# Side-chain swaps in a minibinder against a bacterial alcohol dehydrogenase-like domain

Target sequence: MTYAYGATAATNPLEKLTIQRRDVGHHDVKIDIAYCGVCHSDIHQVRSEWDGTQYPCVPGHEIVGRVTEVGKHVSKFHVGDLVGVGCIVDSCRHCTDCEEGLENYCDNMVGTYNFPTPDAPGYTLGGYSQHIVVDEKALLQIEI

Starting binder sequence: HYSPKEVVEKAKQLVEEINKDNPDAKEAEKLIEQIREGDPDEEALDEIRLLMMQLIENGKLDYISFLNFFVDIEYKADYGYHYLFYMNLFN

Predicted structure:
């Protein structure tokens, strides 16, 4: 359980929510979020077409925070590292776009919020939250 | 409907009212409604953002109240995908 801010309907204000994050898997990293950027896209998503946005919607895809836990097979990141998460948390990693470093064009890309995922609640919840769990490949190292 | 410049002027008045030792809640509500009825352009929205950030820096406004206020006026304007600010929502 963790706290987040999100909208529960297109016409509702952003409010404090309790959400679930997945447990840290073998290739996952847990990040305590220090700052999250607010983009115009966050506003449009929470107020977007009723057919497109899944509610509750927790926005935020410009995340900066510190690593608090690493999975068993994670060697590139360590507790205390300053890291960032952008707009993508997963991709297929083997299509032409992924091999060219264009993961945001991958047909199987997973956005940081409001994208389908097998984890509860069935779609991703973004960075307006206390912490986030992502695959290590989604992380960007920030100079310490 | 208020022009971009008129909306910015009302936002300045709102900040001035909130900064008073004894703010008039009715005057603040009136100014908020007038800003919502206005027609800001992108430059006006930037100026309003900076004005309201002063209240956050002075401890007169929290990030969620600011975000919800800005969501109302930004949604109507429907301008581009620009970074607005960074926030620290949790201690």
């Amino acid at each position: 359980m963790t706290y987040a801010y999100g909208a529960t309907a297109a016409t509702n204000p952003l409010e404090k929510l309790t959400i679930q994050r997945r447990d840290v898997g073998h290739h996952d990293v847990k990040i305590d979020i220090a700052y999250c950027g607010v983009c115009h896209s966050d506003i449009h998503q929470v107020r977007s077409e009723w057919d497109g946005t899944q509610y509750p919607c927790v926005p935020g895809h410009e995340i900066v925070g510190r690593v608090t836990e690493v999975g068993k097979h994670v060697s590139k990141f360590h507790v205390g590292d300053l890291v960032g998460v952008g707009c993508i948390v997963d991709s297929c990693r083997h299509c032409t776009d992924c091999e060219e470093g264009l993961e945001n064009y991958c047909d199987n890309m997973v956005g940081t919020y409001n994208f389908p995922t097998p984890d509860a609640p069935g779609y991703t919840l973004g960075g307006y939250s206390q912490h986030i769990v992502v695959d290590e490949k989604a992380l960007l190292q920030i100079e310490i | 409907h208020y022009s971009p410049k008129e909306v910015v002027e009302k936002a300045k008045q709102l900040v001035e009212e909130i900064n008073k030792d004894n703010p008039d809640a009715k005057e603040a509500e009136k100014l908020i409604e007038q800003i919502r009825e206005g027609d800001p352009d992108e430059e006006a929205l930037d100026e309003i953002r900076l004005l309201m950030m002063q209240l956050i820096e002075n401890g007169k406004l929290d990030y969620i109240s600011f975000l919800n206020f800005f969501v109302d006026i930004e949604y109507k304007a429907d301008y581009g995908y620009h970074y607005l600010f960074y926030m620290n929502l949790f201690n």

The target is a bacterial protein containing an alcohol dehydrogenase-like N-terminal domain, and the binder is a 91-residue minibinder. The site on the target includes a strand running from Ala34 to Cys39 and a helix carrying His40, Ile43, His44 and Arg47. Other strands contribute Tyr3, Tyr5, Glu62 and Val64, while loops supply Pro13, Leu14, Glu49 and Tyr128 to Gln130.

All structures and outcomes here are computational predictions, assessed at the interface, and none is measured. Each round applies its swaps to the baseline, the best design up to that point.

## Round 1: Y86K

Y86K, in the binder's first strand, is predicted to impair binding relative to the starting design. It exchanges an aromatic ring for a flexible, positively charged chain. Neither design can be placed reliably on the target, so contacts cannot explain the difference. The starting design remains the baseline.

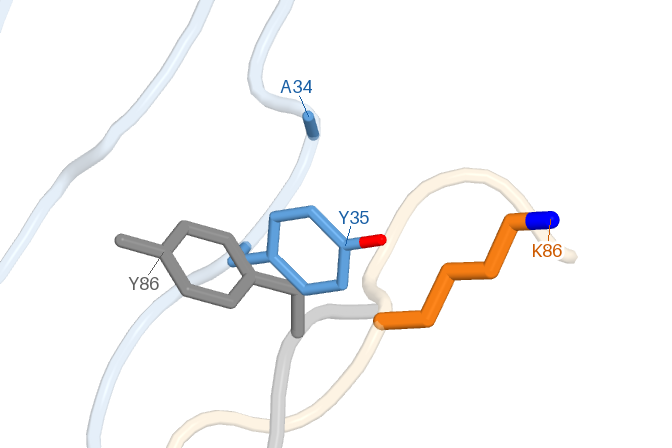
Y86K near target Ala34 and Tyr35, with the old binder overlaid on the new pose, the old side chain in gray, the new one in orange and target residues in blue. Dashes in these pictures mark polar contacts in a single prediction; the text counts only contacts that most of the models share.

## Round 2: I64L/V71L

I64L/V71L, in the binder's fourth helix, scores above the baseline and replaces it. The binder now has a credible position on the target. Its Leu64 rests against target Tyr5, Leu14 and Glu15, and its Leu71 meets target Val38 and Ile43. The leucines plausibly reach these largely nonpolar patches better than the beta-branched isoleucine and valine, although neither swap can be credited alone.

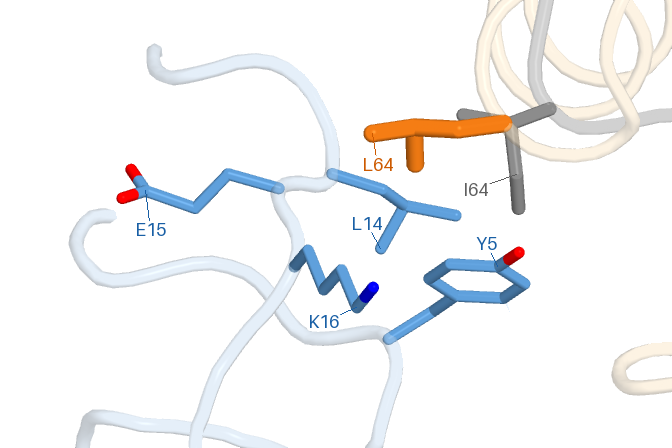
I64L beside target Tyr5, Leu14, Glu15 and Lys16.

## Round 3: E74L

E74L, further along the same helix, is expected to help and is carried forward. Binder Glu74 lies against target His40; Leu74 keeps that contact and adds a hydrogen bond to the histidine through its backbone. Leucine may suit the spot because covering a nonpolar side chain costs less than stripping water from a carboxylate.

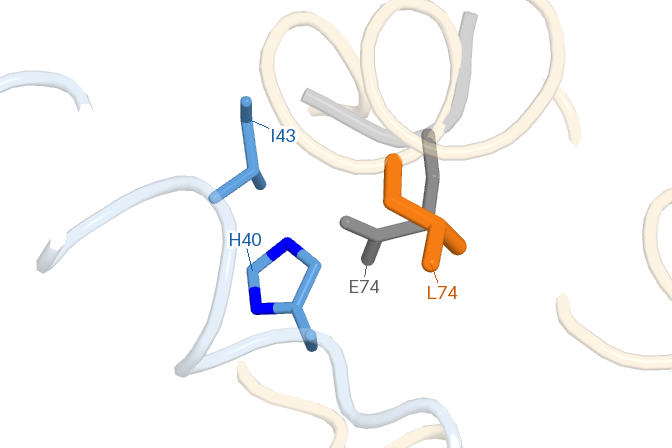
E74L with target His40 and Ile43.

## Round 4: F90L

F90L, in the binder's C-terminal loop, scores far below the baseline, so Phe90 stays. The phenylalanine nestles among target Tyr3, Ala4, Tyr5, Ser129 and Gln130, whereas leucine only grazes Gln130. This surface appears to need a broad, flat ring.

Contacts also shift elsewhere. The backbone hydrogen bond of binder Tyr83 moves from target His40 to Val38, and binder Leu67 and Leu84 lose target Val38 and Cys39, respectively. New contacts from binder Leu71 to target Leu14 and from binder His82 to target Glu62 evidently do not compensate.

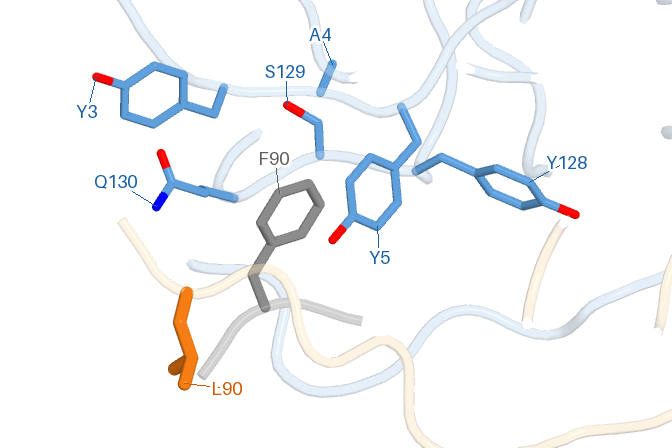
F90L among target Tyr3, Ala4, Tyr5, Tyr128, Ser129 and Gln130.

## Round 5: D72G/F85Y

The pair D72G/F85Y is expected to hurt and is dropped. In the binder's helix, Asp72 forms a salt bridge with target Arg47, while glycine makes no lasting contact and generally destabilizes helices. In its strand, Tyr85 keeps the backbone hydrogen bond to target Val38 but loses the packing that Phe85 provides there. Binder Leu71 gains target Leu14, but either loss could outweigh that.

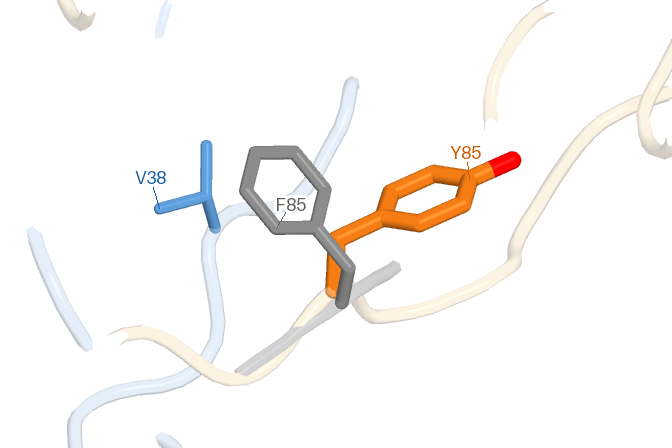
F85Y next to target Val38.

## Round 6: Y63L/N88K

Y63L/N88K is predicted to improve binding, and both swaps enter the baseline. In the binder's helix, Tyr63 only brushes target Tyr5, whereas Leu63 settles against it, though binder Leu67 loses its own contact with that ring. In the terminal loop, Lys88 lies against target Tyr35, as Asn88 does. These modest changes do not reveal which swap is responsible.

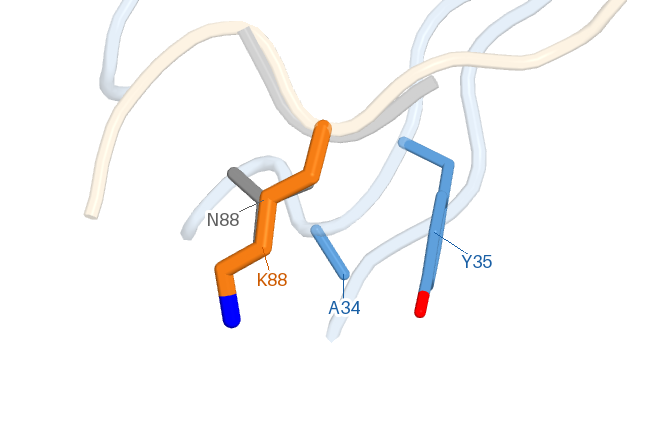
N88K beside target Ala34 and Tyr35.

## Round 7: Y75H

Y75H scores about level with the baseline, which keeps its tyrosine. From the binder's helix, Tyr75 spans target Ile43, His44, Arg47 and Glu49 and hydrogen-bonds to Glu49. Histidine, also a polar ring, preserves most of this and trades packing against Arg47 for a hydrogen bond. Nearby, binder Tyr81 gains contact with target His40 as binder Tyr83 loses its backbone pairing there, so gains and losses may cancel.

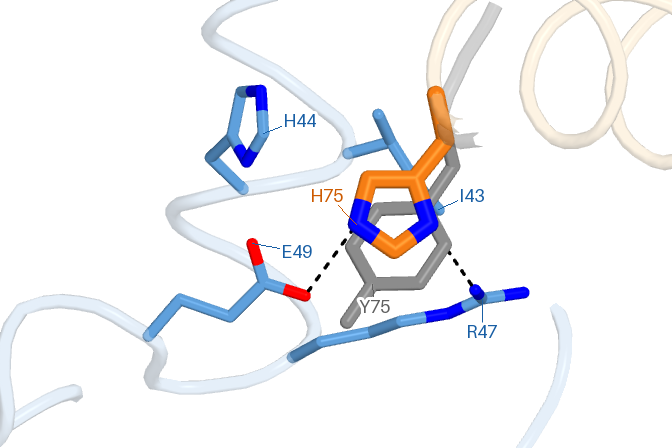
Y75H facing target Ile43, His44, Arg47 and Glu49.

## Round 8: N68K/F90N

N68K/F90N is predicted to impair binding severely and is discarded. In the baseline, binder Asn68 sits against target Pro13 and Leu14 and hydrogen-bonds to the Leu14 backbone, while binder Phe90 covers the patch around target Tyr3 and Tyr5. The variant has no dependable placement, so its contacts are unknown. Round 4 makes loss of the ring a likely cause, but Lys68 may contribute.

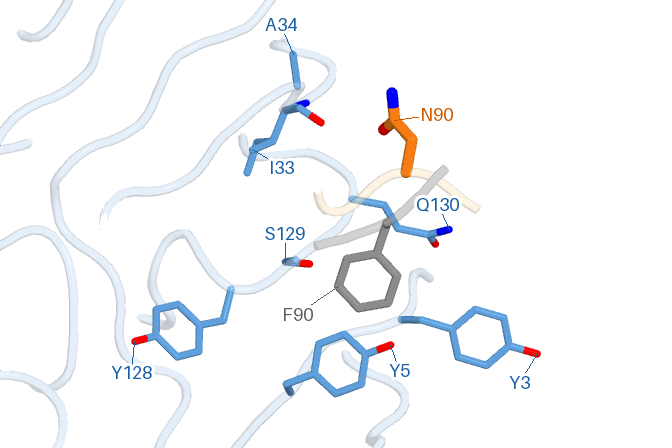
F90N with target Tyr3, Tyr5, Ile33, Ala34 and Tyr128 to Gln130.

## Round 9: N68S/Y75R

With N68S/Y75R, the design scores below the baseline and is set aside. The binder's shorter Ser68 loses the hydrogen bond to target Leu14 and hardly reaches that residue or Pro13. Binder Arg75 forms a salt bridge with target Glu49, but gives up His44 and brings its positive charge close to Arg47. Binder Leu67 also loses target Tyr128. The missing hydrogen bond and the charge repulsion are both plausible causes.

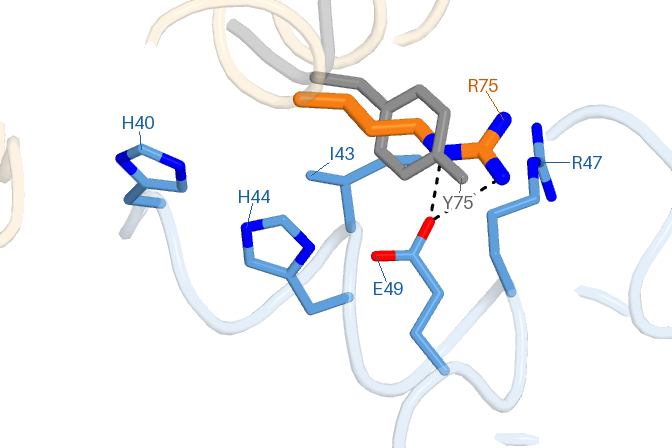
Y75R near target His40, Ile43, His44, Arg47 and Glu49.

## Round 10: L63Y/Y86M

L63Y/Y86M is expected to help and becomes the baseline. The binder's restored Tyr63 lies against target Tyr5, and binder Leu67 regains that ring too. In the strand, Met86 gives up the tyrosine's hydrogen bond to target Glu62, keeps contact with target Tyr35, Gly37, Glu62 and Val64, and adds Cys36. Binder Met87 now meets target Val38. Flexible methionine may let the two strands fit more closely, but its effect is not isolated.

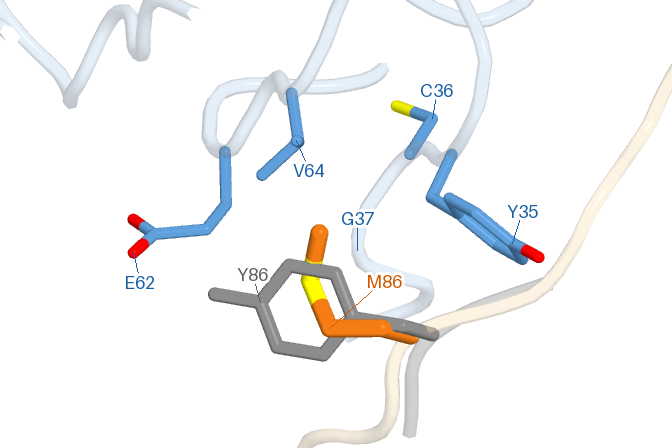
Y86M against target Tyr35, Cys36, Gly37, Glu62 and Val64.

## Round 11: L84I/F85I

The strand swaps L84I/F85I are predicted to impair binding, and neither is kept. Binder Ile84 retains the leucine's contacts with target Gly37 and Cys39 and adds Glu62, while binder Leu71 gains target Leu14. Binder Ile85 holds the backbone hydrogen bond to target Val38 but loses the packing against it. That loss echoes round 5 and may matter more than isoleucine's general preference for strands.

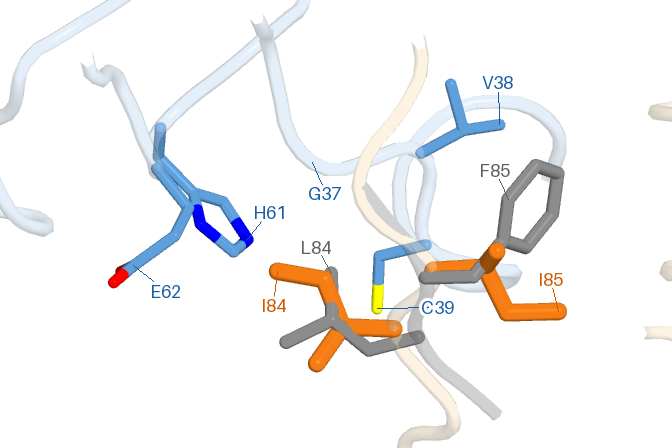
L84I/F85I alongside target Gly37, Val38, Cys39, His61 and Glu62.

## Round 12: M86Y/M87L

M86Y/M87L scores far below the baseline, so both methionines remain. Binder Tyr86 recovers its hydrogen bond to target Glu62 and loses Cys36. Binder Leu87, like Met87, pairs with the backbone of target Cys36 and touches Val38. The direction agrees with round 10, but the contacts do not explain so large a drop.

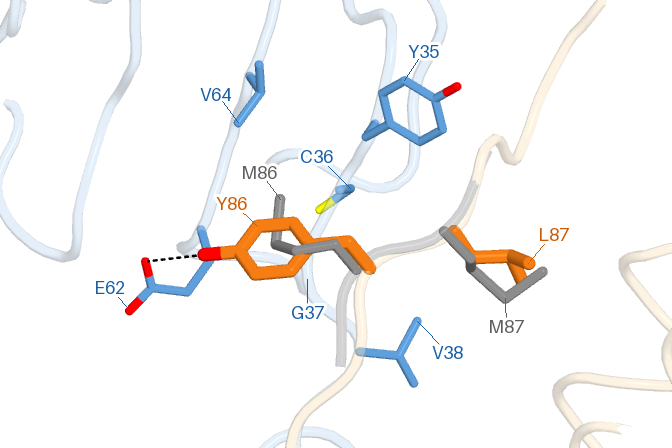
M86Y/M87L with target Tyr35 to Val38, Glu62 and Val64.

## Round 13: L84T

L84T leaves predicted binding about the same, and the baseline stands. Binder Leu84 covers target Gly37 and Cys39. Threonine keeps Cys39, loses Gly37, and hydrogen-bonds to target Glu62 and the Val38 backbone. These polar partners seem to make up for the smaller nonpolar surface.

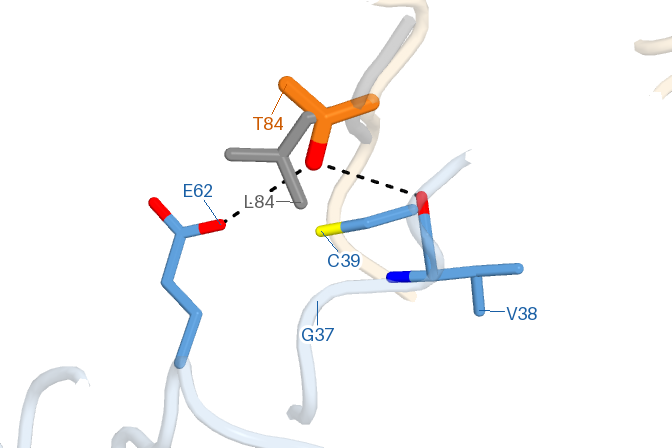
L84T beside target Gly37, Val38, Cys39 and Glu62.

## Round 14: Y63L/F85L

Y63L/F85L is expected to hurt substantially and is not adopted. Binder Leu63 only skims target Tyr5, which Tyr63 contacts more fully. Binder Leu85 keeps its backbone bond to target Val38 without the phenylalanine's packing, and binder Leu71 again picks up target Leu14. Since Y63L is part of a favorable pair in round 6, suspicion falls more on F85L, although the surrounding sequence now differs.

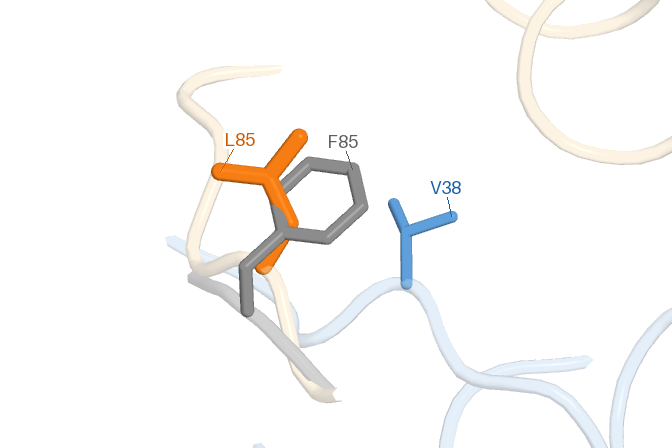
F85L next to target Val38.

## Round 15: Y75L

Y75L is expected neither to help nor to hurt appreciably, and Tyr75 stays. Binder Leu75 keeps contact with target Ile43 and His44 but loses Arg47 and Glu49, including the hydrogen bond. The tyrosine's polar interaction therefore seems to add little, perhaps because water serves Glu49 equally well.

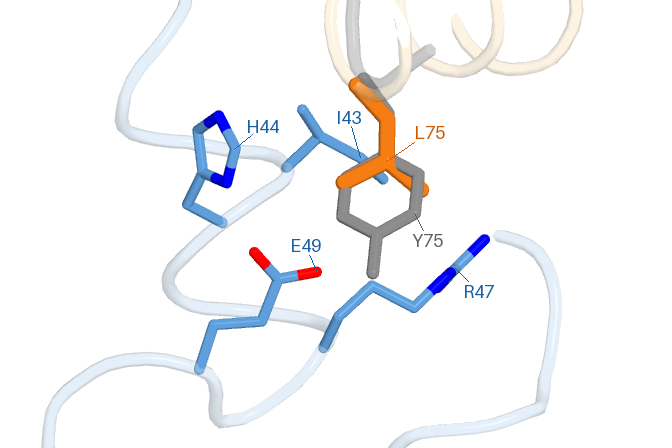
Y75L facing target Ile43, His44, Arg47 and Glu49.

## Round 16: L64I/Y75K

The L64I/Y75K variant scores below the baseline and is dropped. Binder Ile64 touches target Tyr5, Leu14 and Glu15, just as leucine does. Binder Lys75 keeps target Ile43 and Arg47 and forms a salt bridge with Glu49, but loses His44. As in round 9, a positive charge beside Arg47 may be unfavorable, though a poorer fit of Ile64 cannot be excluded.

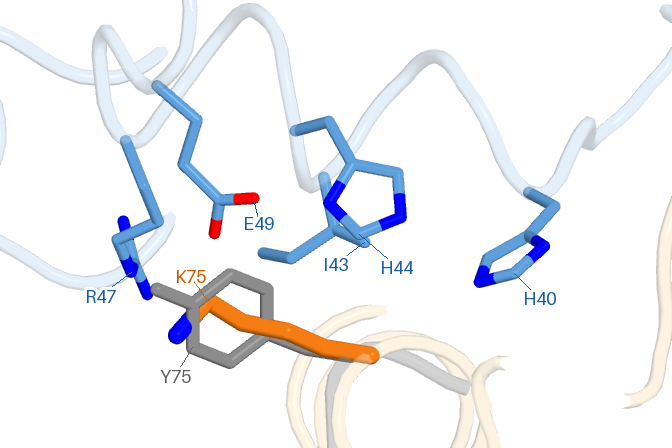
Y75K near target His40, Ile43, His44, Arg47 and Glu49.

## Round 17: Y75L/H82D

Y75L/H82D makes little difference to predicted binding, leaving the baseline in place. Binder Leu75 again contacts only target Ile43 and His44. In the loop before the binder's strand, His82 touches target Cys39 and His40, while Asp82 keeps just His40. As Y75L alone is about neutral, the Cys39 contact from this loop appears dispensable.

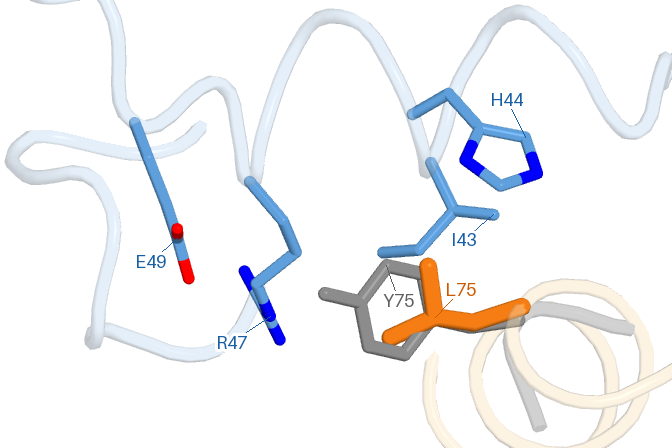
Y75L with target Ile43, His44, Arg47 and Glu49.

## Round 18: N68H/L71F

N68H/L71F is predicted to impair binding and is not carried forward. Binder His68 preserves the asparagine's contacts with target Pro13 and Leu14, hydrogen bond included. Binder Phe71 keeps target Ile43 but exchanges Val38 for Leu14 and Tyr128. Along the helix, binder Leu74 shifts from target His40 to Ile43, and binder Tyr75 loses target His44. The bulkier ring may displace the helix, though the swaps are not tested separately.

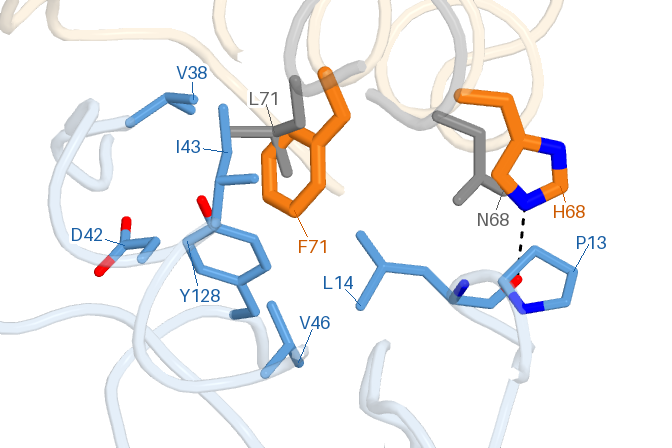
N68H/L71F among target Pro13, Leu14, Val38, Ile43 and Tyr128.

## The resulting design: I64L/V71L/E74L/Y86M/N88K

The best design is the one from round 10, which scores far above the start and has a confidently predicted interface.

Final binder sequence: HYSPKEVVEKAKQLVEEINKDNPDAKEAEKLIEQIREGDPDEEALDEIRLLMMQLIENGKLDYLSFLNFFLDILYKADYGYHYLFMMKLFN

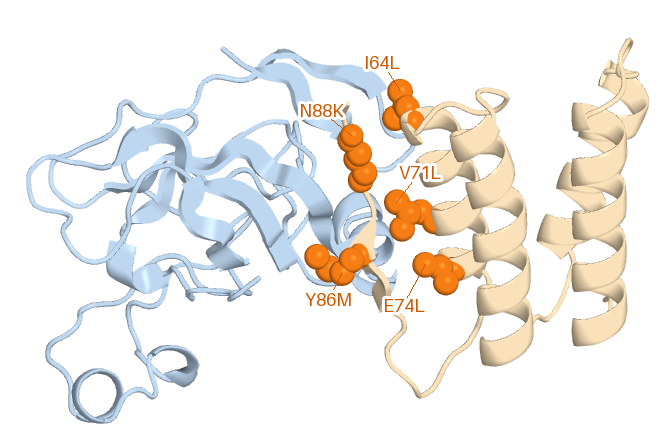
The whole final complex, with the target in pale blue, the binder in pale orange and the side chains changed by I64L/V71L/E74L/Y86M/N88K as orange spheres.

## What the target wants from a binder

The predictions favor a largely nonpolar helix face, a strand that pairs with the target's, and an aromatic anchor near the C-terminus. On the helix, binder Tyr63, Leu64, Leu67, Leu71 and Leu74 together cover target Tyr5, Leu14, Val38, His40 and Ile43. Beside them, binder Asn68 hydrogen-bonds to the backbone of target Leu14, and binder Asp72 complements target Arg47.

Binder Tyr83, Phe85 and Met87 pair through their backbones with target His40, Val38 and Cys36, respectively. Phenylalanine at 85 and methionines at 86 and 87 are favored, though the evidence comes mainly from paired swaps. The clearest single preference is for binder Phe90, whose ring covers the patch around target Tyr3, Tyr5 and Gln130.

Other binder positions are more tolerant: 75 accepts tyrosine, histidine or leucine, 82 histidine or aspartate, and 84 leucine or threonine. The predictions argue against losing the ring at 90, and against glutamate at 74 or lysine at 86. With less certainty, they also disfavor replacing Phe85, shortening Asn68, removing Asp72, enlarging Leu71 to phenylalanine, or placing a positive charge at 75.